The target is ribosome maturation factor RimP from Helicobacter, a protein that helps assemble the small ribosomal subunit. Its binding site spans a helix, an exposed strand, the neighbouring loops and the C-terminal tail.

Target sequence: MLDKALEDELSALAIANGAKLYDASFVKEDGNLILRISFYKEGGVSLDFCTFMSNLISPLLDVKLADMENYYLEVSSPGIERILSTPNHFGLSKGERLSVKLLDKSIVEGILLSSDDKGFVIETKEGEKSFSYALCKKVKTAFDW

Starting design, an 84-residue minibinder: QKLSKEEKVEIIKERYREEAKELGIEEVYFPLNPKTASEILKELNEKNGKNKKIVIMRIEFFDENGKIQSLIGIFLLKEEEDEQ

In silico complex, binder last:
């Protein structure tokens, strides 16, 4: 488990740069220690953004983790296709294609236009449709492949 | 209609290779598994570690069965100009 103070600093740096810290943890893979950090950013996370954030956080990590064994820094996003779970996730996903599964199991697809604390609006082929979060069973972003 | 895992992987690779080219990043790797990723990282650190930075990305997506999958990208950057 990553130190809470370090997580808070990473989160603050993410927020200052228009992103949100999604996850930060140490993982062992094939004998290597990896510090795995993912950032969520509206419009998706680009290589440029990952490069920028990697360069931004490296000095902080060099100081805070100076006594650690060697590790690799991995910077990524939570995914180009993902589940939206909070009003903040919707606020960060404006313009993305959504697949909305309602409590009655029907599915509506459209582009996210806006959201607030109670619900969101998508643009469908039949026009704009509004949903409260309470009426949704699962909402996913979908990449246009 | 549904793209396979393999088709999505190729689309993702092409997209990031194009972005890497735009950024002037010439060394890009998409290892097939964690062991291959580890071997690449070891070699890059031994040959370049002092003056170059390695960016590792994990790109997650849903496969045709709805299961989360990931692709690892390894990008070798040039040293930042701040240090001259």
């Amino acid at each position: 488990m990553l130190d809470k103070a370090l997580e808070d600093e990473l989160s603050a740096l993410a927020i200052a740069n228009g992103a949100k810290l999604y996850d930060a943890s140490f993982v062992k893979e094939d004998g290597n220690l990896i510090l795995r950090i993912s950032f969520y950013k509206e419009g998706g996370v680009s290589l440029d953004f990952c490069t920028f954030m990697s360069n931004l956080i490296s000095p902080l990590l060099d100081v805070k983790l100076a006594d650690m064994e060697n590790y690799y820094l991995e910077v990524s996003s939570p995914g180009i296709e993902r589940i939206l779970s909070t009003p903040n996730h919707f606020g960060l996903s404006k313009g993305e294609r959504l697949s909305v599964k309602l409590l009655d199991k029907s599915i509506v697809e459209g582009i996210l236009l806006s959201s607030d604390d109670k619900g969101f609006v998508i643009e469908t082929k039949e026009g704009e449709k509004s949903f409260s979060y309470a009426l949704c069973k699962k909402v996913k972003t979908a990449f246009d492949w | 209609q549904k793209l396979s895992k393999e088709e999505k992987v190729e689309i993702i690779k092409e997209r990031y290779r194009e972005e890497a080219k735009e950024l002037g990043i010439e060394e890009v790797y998409f290892p097939l598994n964690p062991k291959t990723a580890s071997e690449i990282l070891k070699e890059l650190n031994e040959k370049n570690g002092k003056n170059k930075k390695i960016v590792i990305m994990r790109i997650e997506f849903f496969d045709e069965n709805g299961k989360i999958q990931s692709l690892i990208g390894i990008f070798l950057l040039k040293e930042e100009e701040d240090e001259q």

At the start, the binder's second strand pairs with the target backbone at V75 and I80. Its first helix touches target L47 and W145, and its second helix meets target D30, N32 and Y72. All structures here are computed, so every effect on binding is a prediction rather than a measurement. Each mutant is built on and compared with the baseline, the best design so far.

## Mutant 1: L3F

Binder L3, in the N-terminal loop, rests against target W145. In the L3F variant, predicted recognition of the target is intact. Phenylalanine touches the same tryptophan, so an aromatic ring seems to offer nothing beyond what leucine supplies. The baseline keeps L3.

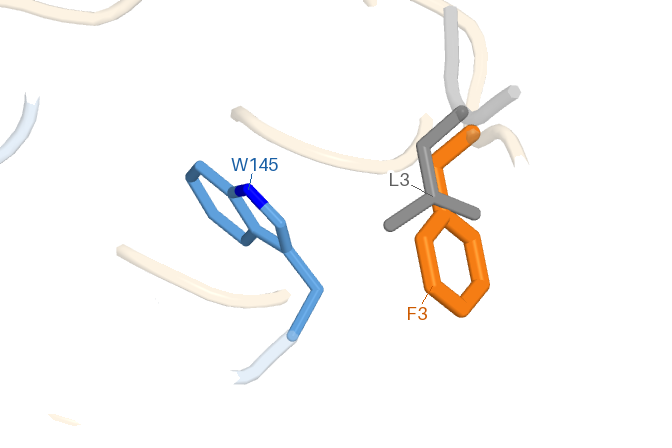
L3F beside target W145, with the old side chain gray, the new one orange and the target blue. Each close-up shows one of several predicted models, with close polar atoms joined by dashes; only those that persist from model to model count as bonds in the text.

## Mutant 2: V55T/R58E

On the binder's second strand, V55 grazes target L47, C50, T51 and S54, while R58 lies against target R36 and forms a salt bridge with target E74. With V55T/R58E applied, binding is predicted to be greatly reduced, and both edits are dropped. No reliable pose emerges, so the new contacts are unknown. Glutamate may repel target E74, or threonine may be too polar for the helix face.

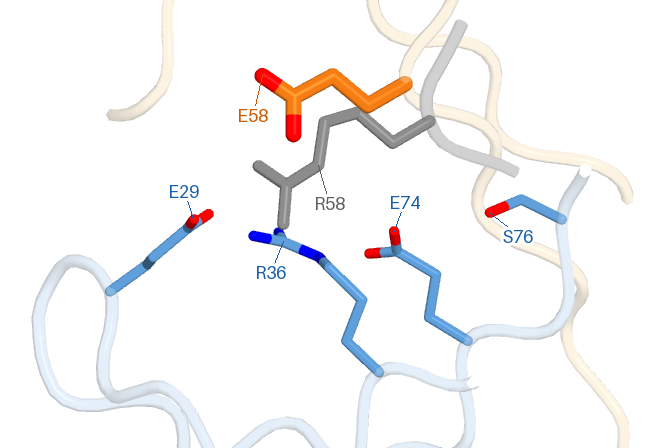
R58E with target E29, R36, E74 and S76.

## Mutant 3: K8R/S38P

Binder K8, in the first helix, pairs with target E81 and touches W145. Binder S38, in the second, touches target D30 and hydrogen-bonds to N32. Predicted affinity following K8R/S38P decreases, and the baseline stands. Arginine keeps the tryptophan contact without the salt bridge, proline only touches target N32, and binder Y16 leaves target L47. Either the missing charge pair or a proline-strained helix could be responsible.

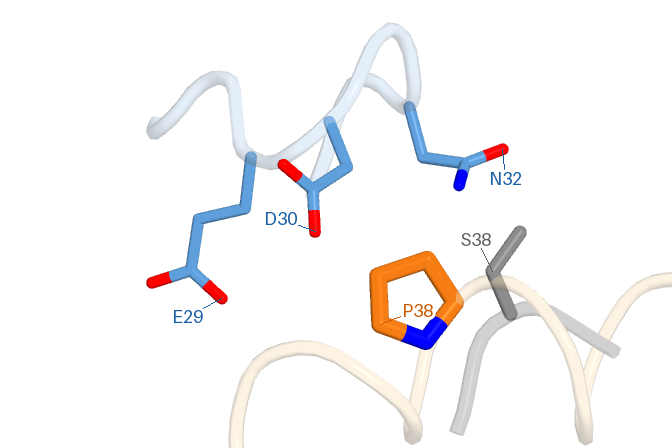
S38P with target E29, D30 and N32.

## Mutant 4: K13T/N45E

Binder K13, in the first helix, has no lasting target contact, while N45, in the second, leans on and hydrogen-bonds to target Y72. The K13T/N45E change helps modelled binding and becomes the baseline. Binder T13 stays off the target, E45 keeps both tyrosine interactions, and I25 loosens from target L47. These contacts do not explain the gain, and neither edit can be credited alone.

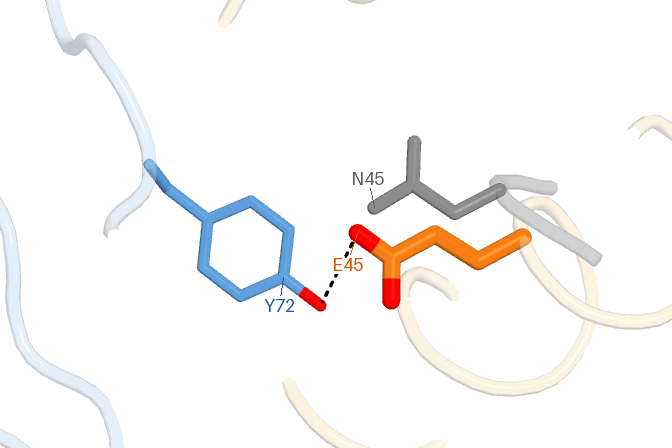
N45E beside target Y72.

## Mutant 5: K50N/F61I

Binder loop residue K50 brushes target N70, and second-strand F61 lies against target E81 and W145. In the K50N/F61I variant, predicted recognition is about the same, and neither edit is kept. Asparagine makes no regular contact, while isoleucine retains target W145. Binder E60 loses its backbone bonds to target I80 and E81, but binder N51 gains one to the backbone of target Y71, and binder K52 pairs with target D62. The gains may offset the losses.

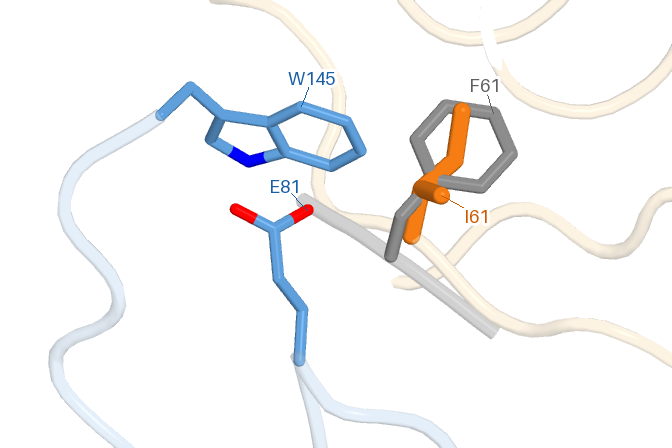
F61I with target E81 and W145.

## Mutant 6: E60T

Binder E60, on the second strand, makes backbone hydrogen bonds with target I80 and E81. With E60T applied, binding is predicted to be greatly enhanced, and the edit joins the baseline. Threonine keeps those bonds and adds another to the backbone of target E81, while the backbone of binder G66 now bonds to target K140. A short, beta-branched side chain suits a strand and probably holds its hydroxyl within reach of the target loop. Removing a negative charge near target E81 may also help.

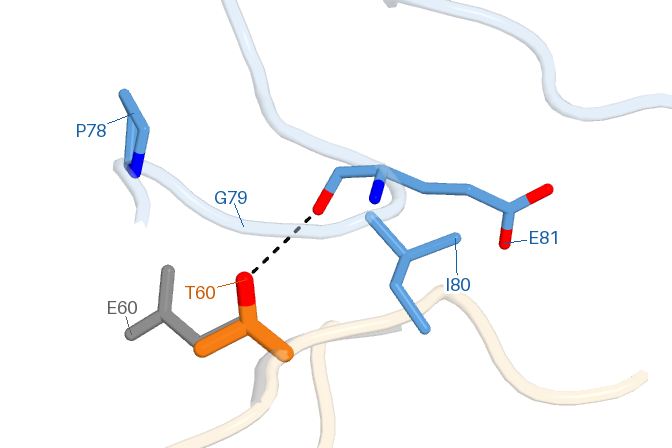
E60T with target P78, G79, I80 and E81.

## Mutant 7: V55L/I72Y

Binder V55 now sits against target T51, and binder I72, on the third strand, just reaches target E29. Computed affinity following V55L/I72Y increases, and both edits are carried forward. Leucine covers target C50 as well as T51, the new tyrosine hydrogen-bonds to target E29, and binder R15 bonds to the backbone of target V45. Fuller packing and the added polar contacts are both plausible contributors.

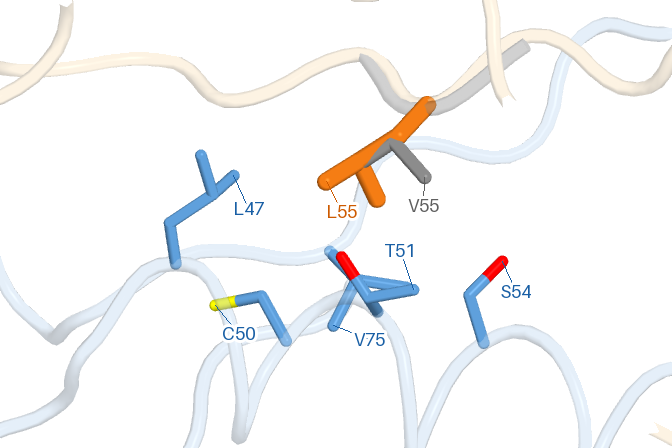
V55L with target L47, C50, T51, S54 and V75.

## Mutant 8: I59F/K78P

Binder I59, on the second strand, contacts target I80, whereas binder loop residue K78 has no regular partner. The I59F/K78P change is neutral for predicted binding and is not kept. Phenylalanine only skims target I80, proline stays clear, and binder Y16 gains a bond to the backbone of target V45. The larger ring apparently buys no extra packing.

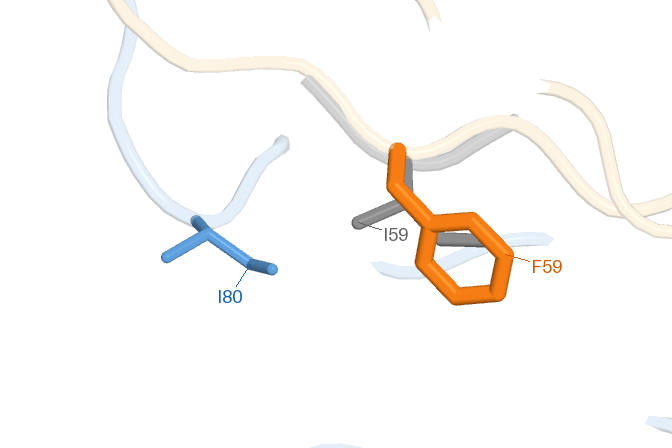
I59F beside target I80.

## Mutant 9: Y72H/F75Y

On the binder's third strand, Y72 hydrogen-bonds to target E29 and F75 rests on target L47. In the Y72H/F75Y variant, modelled recognition is preserved, and the baseline is unchanged. Histidine scarcely reaches target E29, binder Y75 still covers target L47, and binder M57 picks up target S76. The hydrogen bond to the glutamate therefore looks dispensable, at least in this combination.

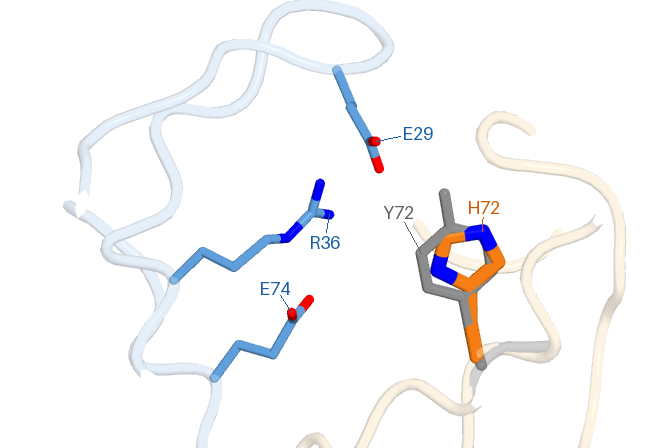
Binder Y72H with target E29, R36 and E74.

## Mutant 10: I25L/T60Y

Binder loop residue I25 grazes target L47, and binder T60 bonds to the backbone of target I80 and E81. With I25L/T60Y applied, expected binding is sharply reduced, and both edits are discarded. Leucine behaves much like isoleucine, but tyrosine loses the hydrogen bonds and only brushes target R36, P78 and E81. Binder I12, R15 and K35 also lose contacts. The likelier cause is a ring too bulky to let the backbones meet, although T60Y is not tested alone.

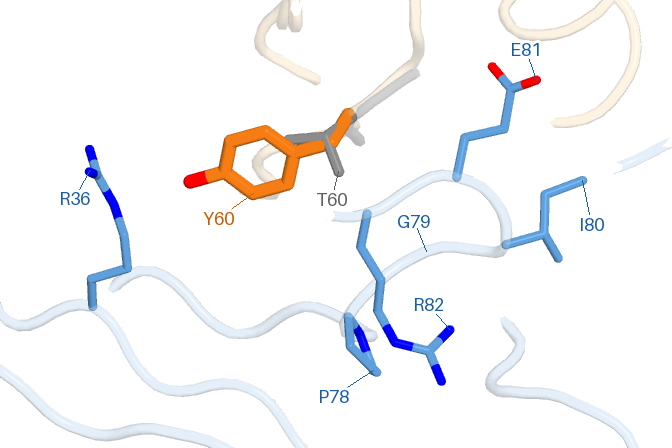
T60Y with target R36 and the loop from P78 to R82.

## Mutant 11: E45M

Binder E45 lies against target Y72 and hydrogen-bonds to it. Predicted affinity following E45M is maintained, and the baseline keeps glutamate. Methionine loses the bond and hardly meets the ring. This suggests that the contact matters little, and cautions against crediting the earlier K13T/N45E gain to the glutamate's charge.

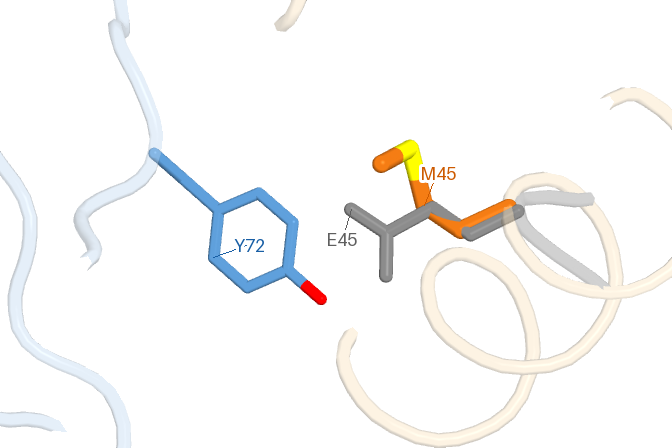
E45M beside target Y72.

## Mutant 12: K8I/K53S

Binder K8 engages target E81 and W145, while binder loop residue K53 hydrogen-bonds to target S54 and S58. The K8I/K53S change hurts predicted binding and is dropped. Isoleucine keeps target W145 but cannot form the salt bridge, and serine merely grazes target N55. Binder R15, P34 and K35 lose contacts too. Each lysine offers a long reach and a charged tip, so either loss could matter.

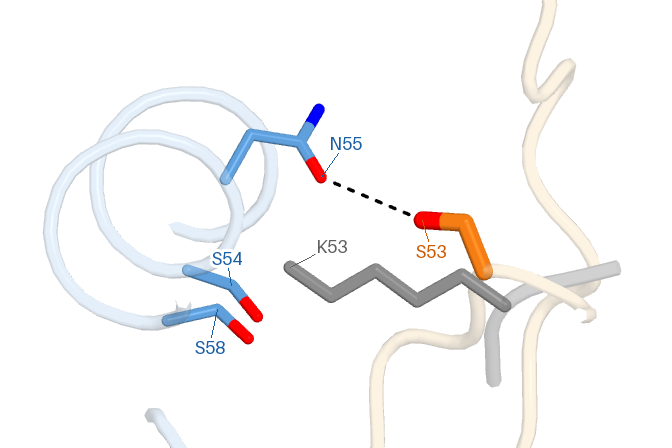
K53S with target S54, N55 and S58.

## Mutant 13: Y72A/E83K

Binder Y72 bonds to target E29, and E83, in the binder's tail, has no persistent contact. In the Y72A/E83K variant, computed recognition is poorer, so the baseline stays. Neither new residue holds the target. Binder R58 gains a salt bridge with target E29, but binder R15, K35 and I59 lose contacts. Since histidine is tolerated at position 72, lost bulk may matter more than the lost bond, though the charge reversal in the tail could contribute.

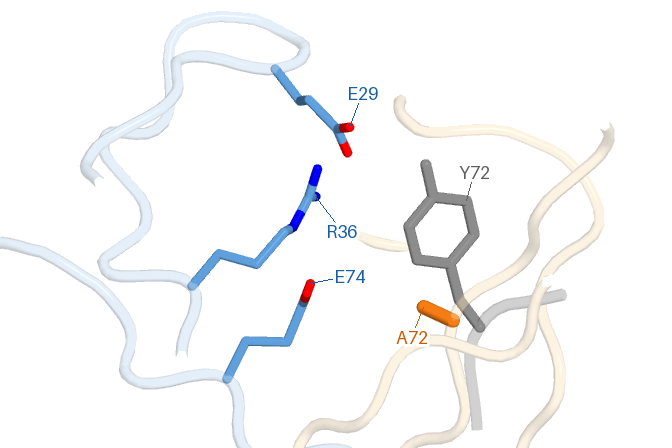
Binder Y72A with target E29, R36 and E74.

## Mutant 14: R58K/F61Y

Binder R58 lies across target R36 and E74 and bonds through its backbone to target S76. Binder F61 touches target W145. With R58K/F61Y applied, binding is predicted to weaken, and neither edit is kept. Lysine retains target R36 and S76 but loses E74, while tyrosine still meets the tryptophan. Several contacts shift elsewhere. Arginine's broad, flat tip may span the target strands better, but an effect of the added hydroxyl cannot be excluded.

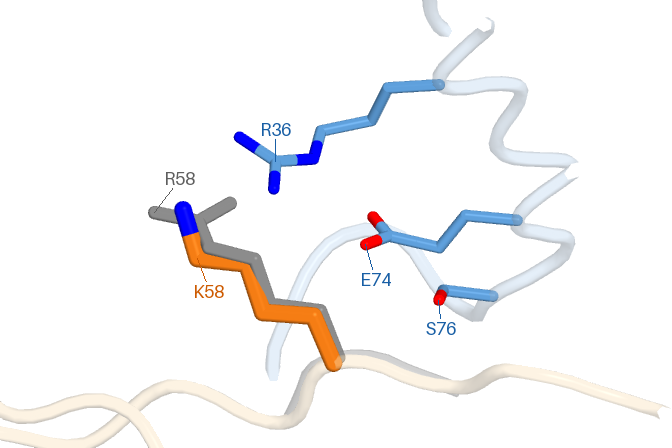
R58K with target R36, E74 and S76.

## Mutant 15: S38A

Binder S38 hydrogen-bonds to target D30 and N32. Modelled affinity following S38A holds level with the baseline, which keeps serine. Alanine only brushes those residues, and binder M57 gains contact with target S76. The serine's bonds seem optional, so their loss alone is unlikely to explain the K8R/S38P result.

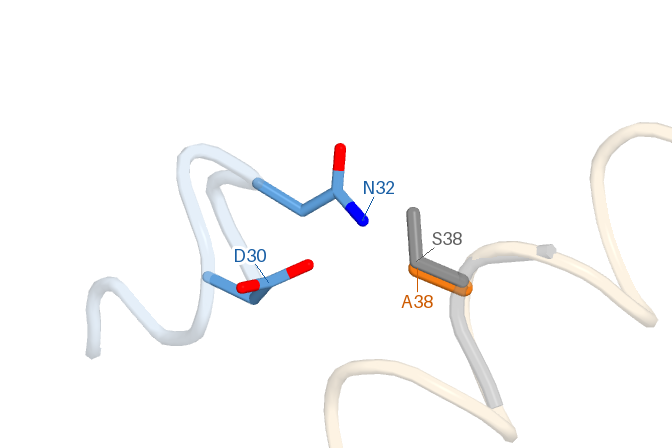
S38A with target D30 and N32.

## Mutant 16: K8Y

Binder K8 forms a salt bridge with target E81 and lies along target W145. The K8Y change hurts predicted binding and is not adopted. Tyrosine contacts target I80 and W145, and binder K5 takes over the salt bridge. However, binder L3 and I11 leave the tryptophan, and binder I12 leaves target I80. Lysine appears to combine charge pairing with a fit that preserves neighbouring packing, consistent with the arginine and isoleucine mutants, which also lose that charge pair.

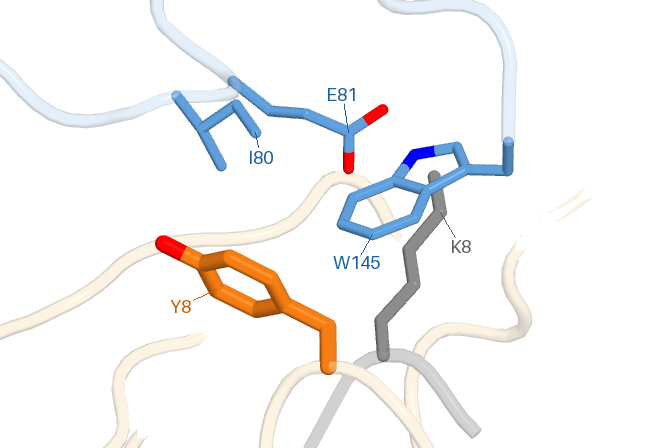
K8Y with target I80, E81 and W145.

## Mutant 17: E83D

Binder E83 sits in the tail without a regular target partner. In the E83D variant, predicted recognition is unchanged, and the edit is not kept. Aspartate also makes no lasting contact, as seems reasonable for a conservative swap away from the interface.

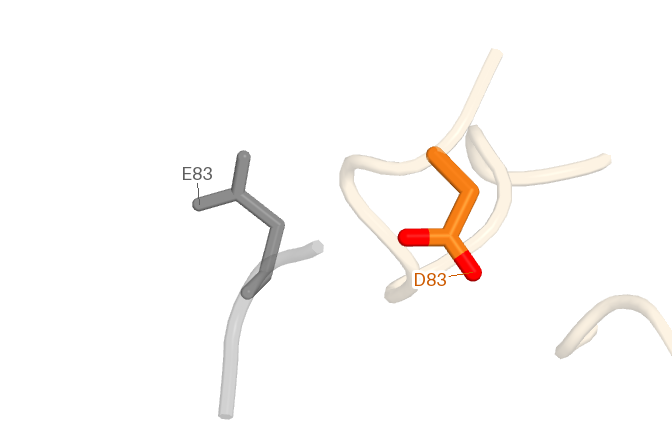
E83D, with the old binder laid onto the new pose and no target residue close enough to draw.

## The final design and what the target wants

The best design carries K13T/N45E/V55L/E60T/I72Y. It is predicted to bind far better than the starting design, and its interface is modelled with confidence.

Final sequence: QKLSKEEKVEIITERYREEAKELGIEEVYFPLNPKTASEILKELEEKNGKNKKILIMRITFFDENGKIQSLYGIFLLKEEEDEQ

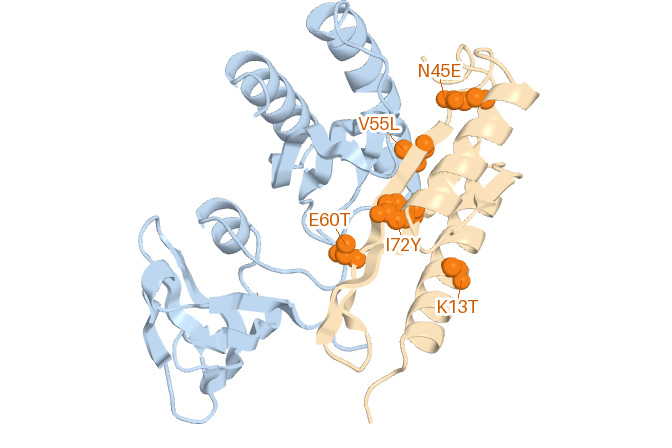
The whole final complex, with the target pale blue, the binder pale orange and side chains that differ from the start as orange spheres.

The predictions favor a binder strand that hydrogen-bonds along target V75, S76, I80 and E81. The clearest preference is threonine at binder position 60, small and able to bond to the target backbone. Lysine is favored at binder position 8, beside target E81 and W145. Paired edits give less direct support for binder R58 across target R36 and E74, binder K53 at target S54 and S58, binder L55 on target C50 and T51, and a ring at binder position 72 near target E29.

Two hydrophobic clusters flank the strand in the model: binder L3, I11, I12 and F61 around target W145, and binder Y16, L23 and F75 around target L47. Binder F62 also covers target E81 to I83 and K140. Several of these positions are untested, but the swaps at 3 and 75 and isoleucine at 61 are tolerated, as is losing the hydrogen bonds at binder positions 38 and 45.

The predictions disfavor replacing binder K8 and, on the evidence of paired edits, a bulky ring at 60, a negative charge at 58, proline at 38, and very short side chains at 53 or 72.